Reworking a nanobody against the lipoprotein YbaY

The target is YbaY, a lipoprotein from the bacterium Saezia sanguinis, or possibly one domain of it. The site poses a mixed chemical problem. Small greasy side chains lie among lysines and arginines, a few acidic residues sit close by, and loops expose stretches of backbone. A binder has to cover the greasy parts without stranding polar groups, and bring charge only where the target can answer it. The binder here is a nanobody, a single antibody domain that reaches its target mostly through three loops, CDR1, CDR2 and CDR3. The structures are models, and whether a replacement helped, hurt or left binding alone was likewise computed, never measured.

Target sequence: MMKKLLGLFFVALFMSACGTMSQNSTLSGEVYYNDRSALPMGATLTVTLMDESDNRDVSTALSHASYEIKHQVPLPFVLSYDSTKLRAGNTYVLDAKIEYQGKLLYATRERAKVNLDGGSKTGIRVEVVKVY

Starting nanobody: DVQLVESGGGSVQAGGSLRLSCAASGRTDNIDTMAWFRQAPGKEREFVVAIRLVFGTTSYADSVKGRFTISVDNAKDTVYLQMNSLKPEDTAVYYCAANDRRSLGGGNYDYWGLGTQVTVSS

Backbone model:
């Protein structure tokens, strides 16, 4: 009888470690391009916040958001991300792409650096360029 | 799905050159980035070089800058790694990798080849 009670205590201890909440922060801005082409309605904008570490050999996505396009550029976006995953000295960038019916129309050529350590987290401008 | 097949590995003297190829087949229109990794015996797999296909932008590990060059064919389904001024420390199995543009990239290469052996003797 006493050996079964000890097993239940060990199981309960493991279950209590699973409930840690992330700290969420937000990042917002607009995606734009400079040519005069209109986007087809039903295109999709995807914006991704990425960790490009000092090593530069791997990019890790921290957050993304996808939008069905109902307006022309500039296209607003808002991202939530877990601020506890930020590392001092790491480089954080935004990637954006616009797709229509599985075809890539616009993408960031150079991902936009963002300062998550005290820089502005609103009004961020992300340029995309035509890829077709 | 995508399949990746490496070729061009072999043995060479230090200071020599090799050219590796990686041919992609299947749903290659979904590939955003192709990369080369390498793994020496007893070491962790390490990044060598990547190319983002739509723009041709490249990223090199510091250890290979100026010696290695990645390129891609016109169909964007085969990448090449020109390896010049080879050193014994370049000895490894070289793996081709690719991500799917529908994934978020970063640490998560979705497709991997079986690798090709490169041996550089003194």
């Amino acid at each position: 009888m006493m050996k079964k009670l000890l097993g239940l205590f060990f199981v309960a201890l493991f279950m209590s470690a699973c409930g840690t909440m992330s700290q969420n922060s937000t990042l917002s801005g607009e995606v734009y391009y400079n040519d005069r082409s209109a986007l087809p309605m039903g295109a999709t904008l995807t914006v991704t916040l990425m960790d490009e570490s000092d090593n530069r050999d791997v990019s890790t996505a921290l957050s993304h958001a996808s939008y069905e396009i109902k307006h022309q550029v500039p296209l607003p976006f808002v991202l939530s991300y877990d601020s506890t995953k930020l590392r001092a000295g790491n480089t954080y960038v935004l990637d954006a792409k616009i797709e229509y019916q599985g075809k890539l129309l616009y993408a960031t050529r150079e991902r936009a650096k963002v300062n998550l350590d005290g820089g502005s987290k609103t009004g961020i401008r992300v340029e995309v360029v035509k890829v077709y | 799905d995508v399949q990746l097949v490496e070729s061009g590995g072999g043995s060479v003297q230090a200071g020599g050159s090799l050219r590796l190829s990686c041919a992609a087949s299947g749903r290659t229109d979904n590939i955003d980035t192709m990369a080369w990794f390498r793994q020496a015996p007893g070491k962790e797999r390490e990044f060598v070089v990547a190319i983002r296909l739509v723009f041709g932008t490249t990223s090199y590990a510091d250890s290979v800058k100026g010696r290695f060059t990645i390129s891609v064919d016109n169909a964007k389904d085969t990448v090449y790694l020109q390896m010049n001024s080879l050193k014994p420390e370049d000895t490894a199995v070289y793996y081709c990798a690719a991500n799917d543009r529908r994934s978020l990239g970063g640490g998560n290469y979705d497709y991997w080849g079986l690798g090709t052996q490169v041996t550089v003797s003194s």

Residues are numbered sequentially along each chain. In the starting model, CDR2 did much of the work. The binder's F55 packed on A107, T108, R109, V129 and V131 of the target, with V54 beside it on V131. The binder's R52 formed a salt bridge with the target's D95 and a hydrogen bond to the backbone of T108, though it also sat near the like-charged R111. From the framework, F47 rested on the target's D57. CDR3 added backbone hydrogen bonds from R101 and G107, and a packing contact from L104. Each design below made one or two replacements in the running best.

1. The first design was L104->Y, in CDR3. The leucine packed on the target's H64. The design scored about level with the starting nanobody, which remained the running best. Y104 still packed on H64, so the likely reading is that either a greasy or an aromatic side chain can cover that histidine.

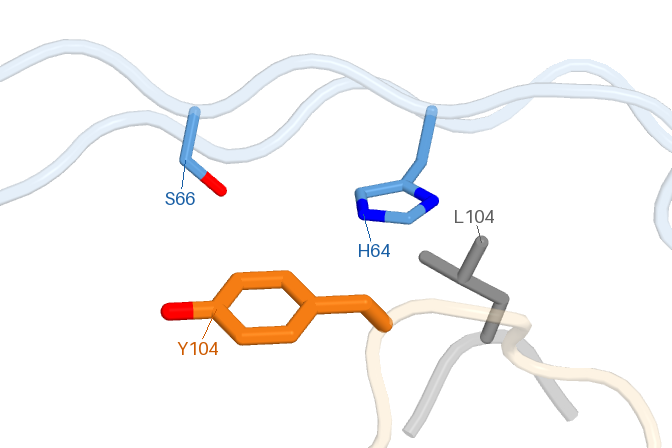
L104->Y in the binder, near H64 and S66 of the target, with the old side chain in gray, the new one in orange and the target's residues in blue. In every panel, a dashed line is a polar contact in that particular model; only those that persist from model to model count as bonds in the text.

2. Next came S59->N, at the end of CDR2. The binder's S59 hydrogen-bonded to the backbone of the target's R56. This replacement also scored about the same as the running best, and was not carried forward. N59 held no steady contact with the target, which suggests that the serine's hydrogen bond counted for little in this version of the interface.

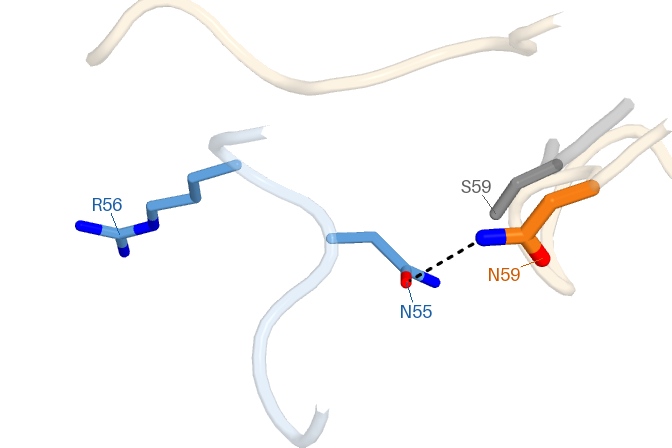
S59->N in the binder, near N55 and R56 of the target.

3. The same serine was then replaced by proline, S59->P, putting the same hydrogen bond to R56 at stake. The design scored below the running best, which stayed in place. The model no longer settled on a reliable placement, so there are no new contacts to read. Asparagine had lost the serine's bond without a penalty, so proline's rigid ring, which restricts the backbone, is the likelier culprit.

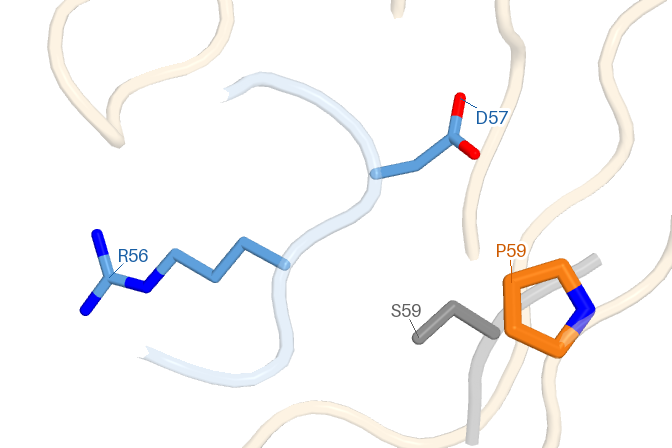
S59->P in the binder, near R56 and D57 of the target.

4. In CDR3, R101->W replaced a long, charged side chain with a broad aromatic one. R101 had hydrogen-bonded to the target's K97 through its backbone, while its side chain had no listed contact. The design scored above the running best and took its place. W101 packed across K97, E99, G102, K103 and L104 of the target, while the binder's R52 lost its salt bridge with D95 and moved away from R111. A large aromatic surface probably suits this stretch better than another positive charge beside two lysines.

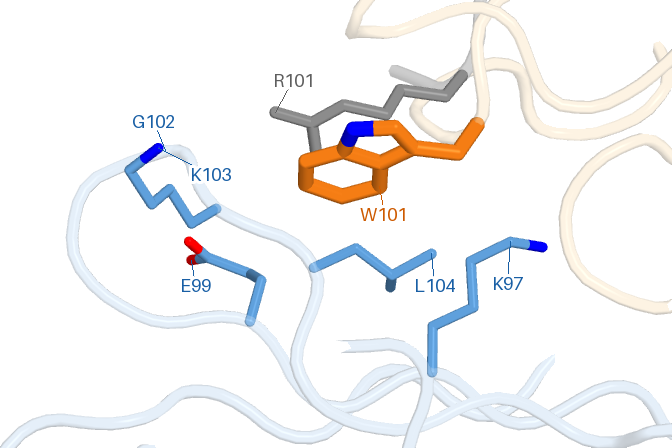
R101->W in the binder, near K97, E99, G102, K103 and L104 of the target.

5. D32->Y changed a CDR1 aspartate that had no steady contact with the target. It scored above the running best and was carried forward. Y32 packed on the target's K97 and L104, next to the ground covered by W101, which gave up its contact with K103. The binder's R52 gained a hydrogen bond to the backbone of R109, but again came near R111. The likely gain is aromatic surface where the aspartate had offered none.

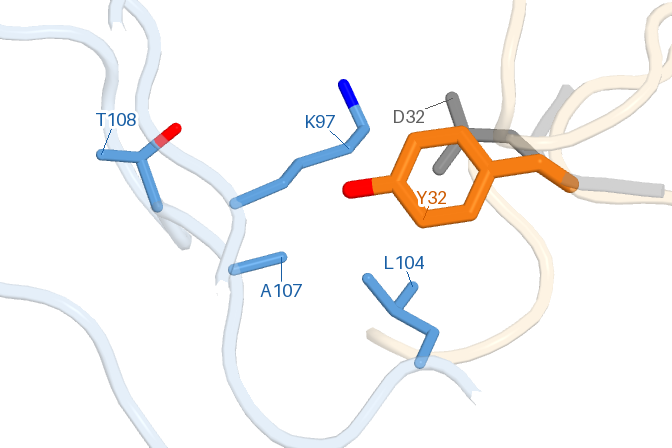
D32->Y in the binder, near K97, L104, A107 and T108 of the target.

6. L104->G returned to the CDR3 leucine that packed on the target's H64. This design scored below the running best, which was kept. G104 only grazed T48 and M50 of the target. Tyrosine had kept the packing on H64 and held level, whereas glycine has no side chain to pack with, so the loss of that cover is a reasonable explanation.

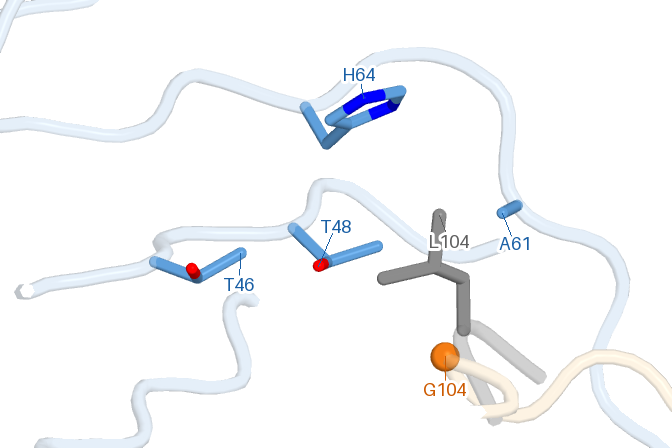
L104->G in the binder, near T46, T48, A61 and H64 of the target.

7. Two replacements came together here, T57->D in CDR2 and G106->S in CDR3. The binder's T57 had no steady contact, while G106 shared a backbone-to-backbone hydrogen bond with the target's S59. The pair scored above the running best and replaced it. The binder's new D57 formed a salt bridge with the target's R56, and S106 made only slight contact with A61. R52 now packed on R56 and left R111, and W101 regained K103. The opposite charges of D57 and R56 offer a plausible reason, but this design alone cannot divide the credit between the two replacements.

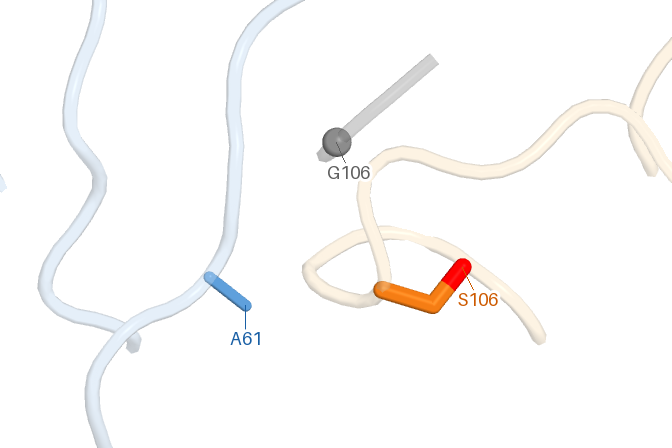
G106->S in the binder, one of two replacements in this design, near A61 of the target.

8. F55->E put a negative charge at the CDR2 phenylalanine that packed on A107, T108, R109, V129 and V131 of the target. It scored far below the running best, which went on unchanged. The model gave no dependable placement for the new side chain. A charged group is probably a poor fit among an alanine and two valines, even with R109 nearby.

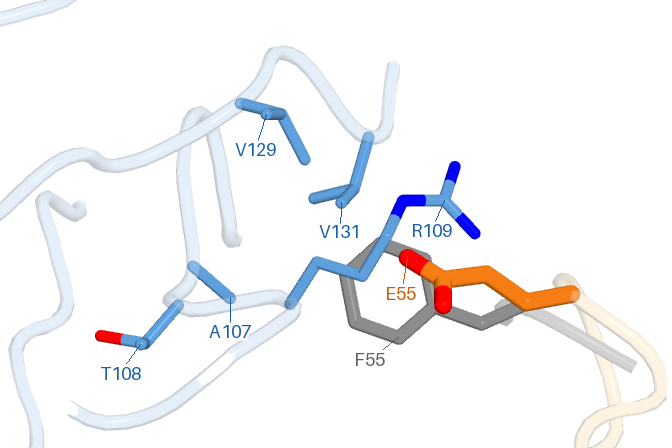
F55->E in the binder, near A107, T108, R109, V129 and V131 of the target.

9. Y109->K changed a CDR3 tyrosine whose side chain hydrogen-bonded to the backbone of the target's D57. The design scored about even with the running best, so the tyrosine stayed. K109 kept the hydrogen bond, which may be why so large a change in character mattered so little. Nearby, W101 shifted its packing toward K97 and away from G102 and K103.

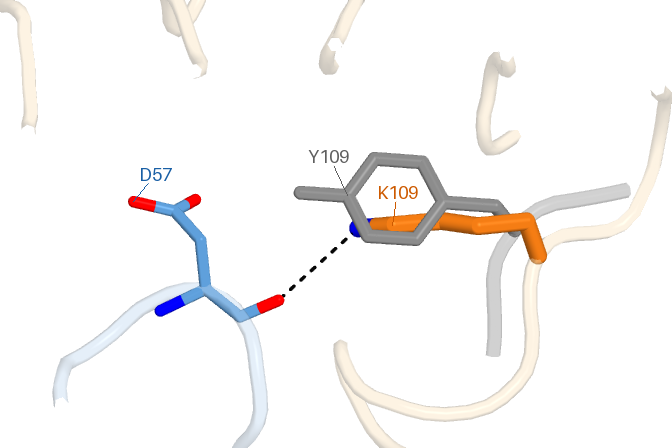
Y109->K in the binder, near D57 of the target.

10. This design paired R52->D in CDR2 with G105->A in CDR3. R52 packed on the target's R56 and R109 and hydrogen-bonded to the backbone of T108 and R109, despite its like charge near R56. G105 lightly touched T48, M50 and A61. The pair scored far below the running best and was dropped. With no reliable model of the complex, its contacts say nothing. Aspartate is shorter than arginine and may not reach the same backbone, but the share owed to G105->A is unknown.

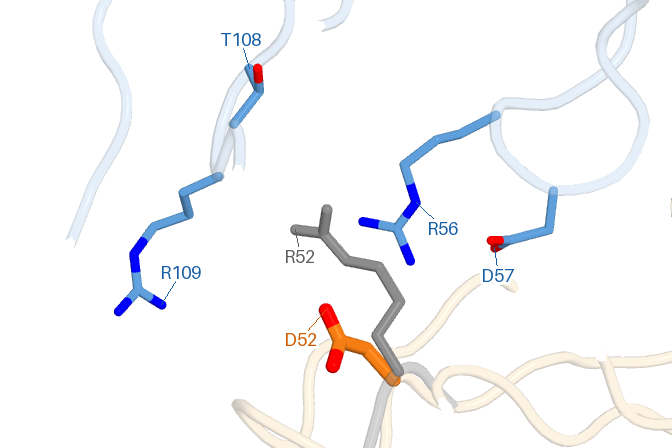
R52->D in the binder, one of two replacements in this design, near R56, D57, T108 and R109 of the target.

11. Another pair followed, S59->Q in CDR2 and W101->S in CDR3. The binder's S59 now hydrogen-bonded to N55 and D57 of the target. W101 packed on E99, G102, K103 and L104, and its backbone bonded to K97. The design scored far below the running best, which was retained. Neither new residue could be placed with confidence. Serine is too small to replace tryptophan's packing surface, a likely part of the loss, though the pair leaves the glutamine's share open.

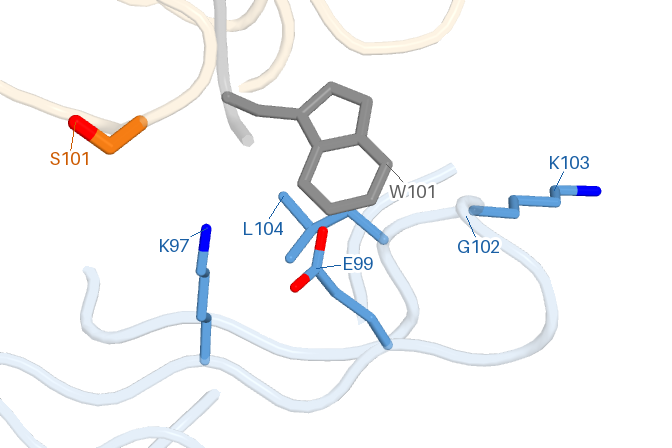
W101->S in the binder, one of two replacements in this design, near K97, E99, G102, K103 and L104 of the target.

12. D57->S tested the binder's CDR2 aspartate on its own, with its salt bridge to the target's R56. It scored far below the running best, so the aspartate stayed. S57 had no steady contact, and the whole pose shifted. The binder's F47 moved from the target's D57 to R56, and R52 no longer packed on R56. Losing the charge that answered R56 is the simplest explanation, and it supports a real role for this aspartate in the model.

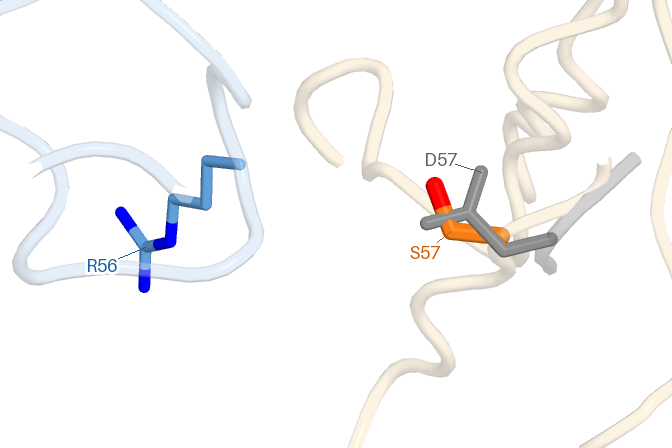
D57->S in the binder, near R56 of the target.

13. S59->R placed a long positive side chain where the binder's serine hydrogen-bonded to the target's N55 and D57. The design scored below the running best and was set aside. R59 did form a salt bridge with the target's D57, but it also crowded the like-charged R56. Meanwhile F37 lost its packing on V58, and F47 lost N55 and V58. The bulk of arginine probably cost more framework packing than its new salt bridge repaid.

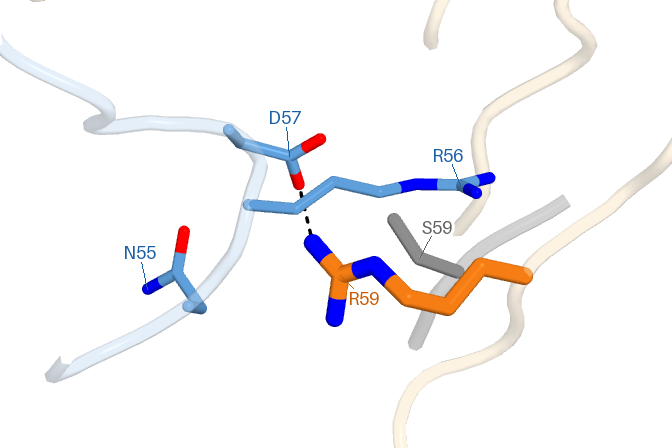
S59->R in the binder, near N55, R56 and D57 of the target.

14. R102->S shortened a CDR3 arginine with two roles. Its backbone hydrogen-bonded to the target's K97, and its side chain to the backbone of the target's G102. The result scored far below the running best, which did not change. No trustworthy pose emerged. Serine is probably too short to make the arginine's side-chain bond.

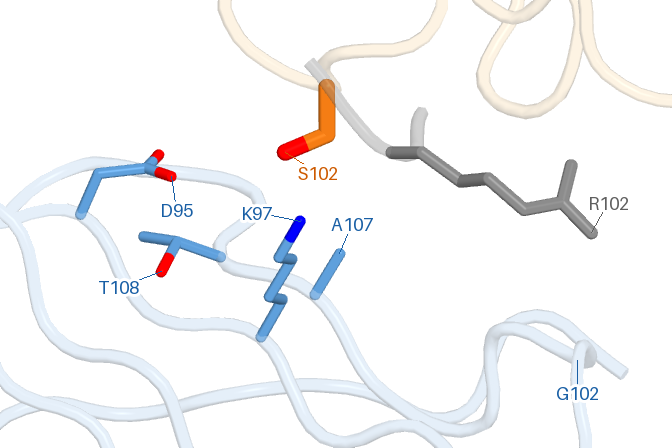
R102->S in the binder, near D95, K97, G102, A107 and T108 of the target.

15. R102->E kept a longer side chain at that position but reversed its charge, with the same two hydrogen bonds at stake. It too scored far below the running best, and the arginine remained. Again the complex could not be modelled with confidence. Nearby lysines might have been expected to welcome a glutamate, so simple charge attraction does not explain the result. Loss of the arginine's own bond to G102 fits both replacements.

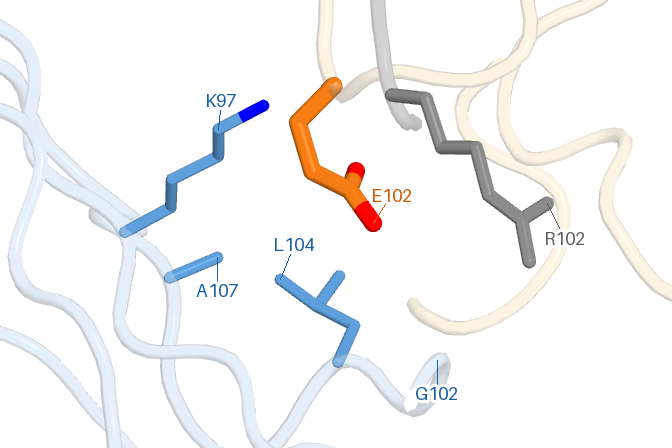
R102->E in the binder, near K97, G102, L104 and A107 of the target.

16. G105->E added a charged side chain to CDR3, where the glycine brushed T48, M50 and A61 of the target. The design scored above the running best and became the new one. E105 itself touched only A61, and lightly, while Y32 gained packing on A107. These contacts do not fully explain the improvement.

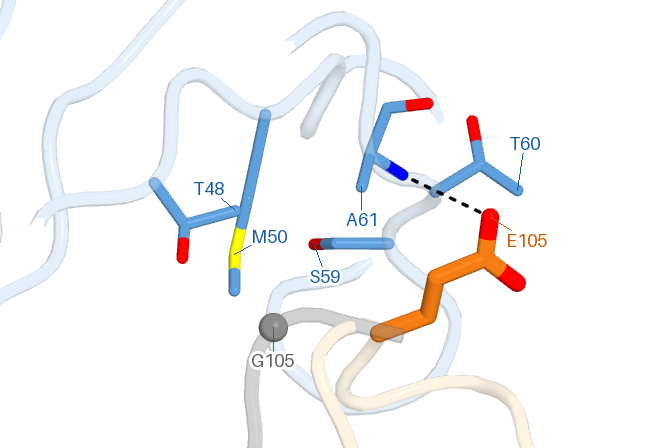
G105->E in the binder, near T48, M50, S59, T60 and A61 of the target.

17. G107->S changed another CDR3 glycine, one that lightly touched the target's S59. It scored far below the running best, and the glycine was kept. The model lost its confident placement. Glycine allows backbone shapes that other residues resist, so the loop may need that freedom here, though no contact proves it.

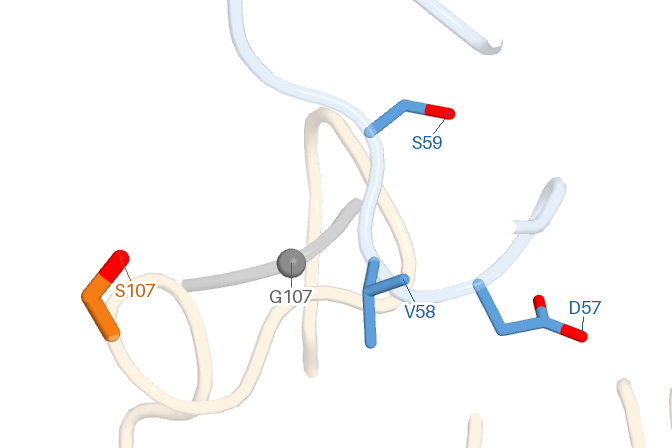
G107->S in the binder, near D57, V58 and S59 of the target.

18. F55->Y added a single hydroxyl to the CDR2 phenylalanine, which still packed on A107, T108, R109, V129 and V131 of the target. The design scored far below the running best, leaving the phenylalanine in place. No reliable pose came out of the model. The added polar group probably sits badly in this greasy pocket, in keeping with the result for glutamate.

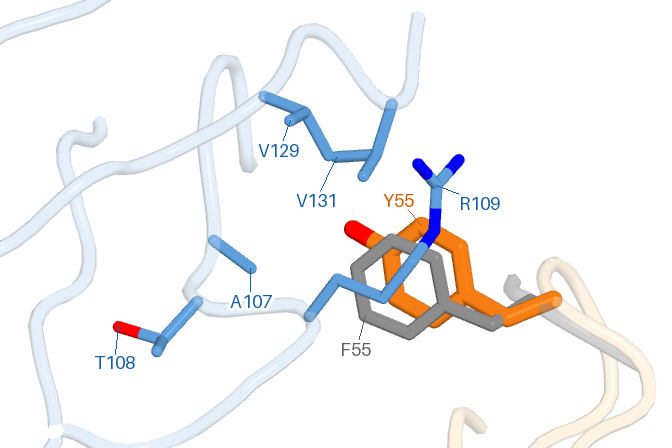
F55->Y in the binder, near A107, T108, R109, V129 and V131 of the target.

The overall best was therefore the design from the sixteenth paragraph, which carries D32->Y, T57->D, R101->W, G105->E and G106->S. It scored far above the starting nanobody, and its interface was modelled with confidence.

Final nanobody: DVQLVESGGGSVQAGGSLRLSCAASGRTDNIYTMAWFRQAPGKEREFVVAIRLVFGDTSYADSVKGRFTISVDNAKDTVYLQMNSLKPEDTAVYYCAANDWRSLESGNYDYWGLGTQVTVSS

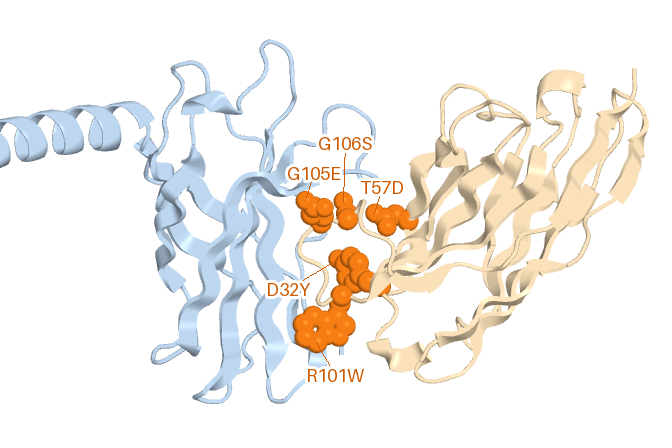
The whole final complex, with the target in pale blue, the binder in pale orange and the side chains that differ from the start as orange spheres.

What does this target want from a binder? The predictions favor a greasy, purely nonpolar aromatic at position 55, set against A107, V129 and V131 of the target. Phenylalanine did that job, and neither glutamate nor tyrosine could replace it. They also favor broad aromatic surface at 101 and 32, covering the target's L104 and its surroundings. Tryptophan at 101 helped when it arrived alone, while its removal was tested only alongside another replacement.

Charge pays where it has a partner. An aspartate at 57 facing the target's R56 is favored, and losing it alone was costly. Arginine at 102 looks hard to replace, since both a short polar residue and an acidic one failed there. Arginine at 52 makes several contacts and is worth keeping, but its one test was a paired change. Glutamate at 105 is favored for reasons the contacts leave unclear, and serine at 106 arrived with the aspartate at 57, so its own value is unknown.

Other positions call for restraint. Position 59 is best left small, as proline and arginine both cost predicted binding, while asparagine was tolerated in the starting design. Position 104 needs a side chain that can cover the target's H64, whether leucine or tyrosine. Position 109 accepts tyrosine or lysine, both of which kept the hydrogen bond to the target's D57. Glycine at 107 should stay. Above all, the predictions advise against polar groups in the greasy pocket under F55, and against bulk at 59 that pushes the framework away from the target.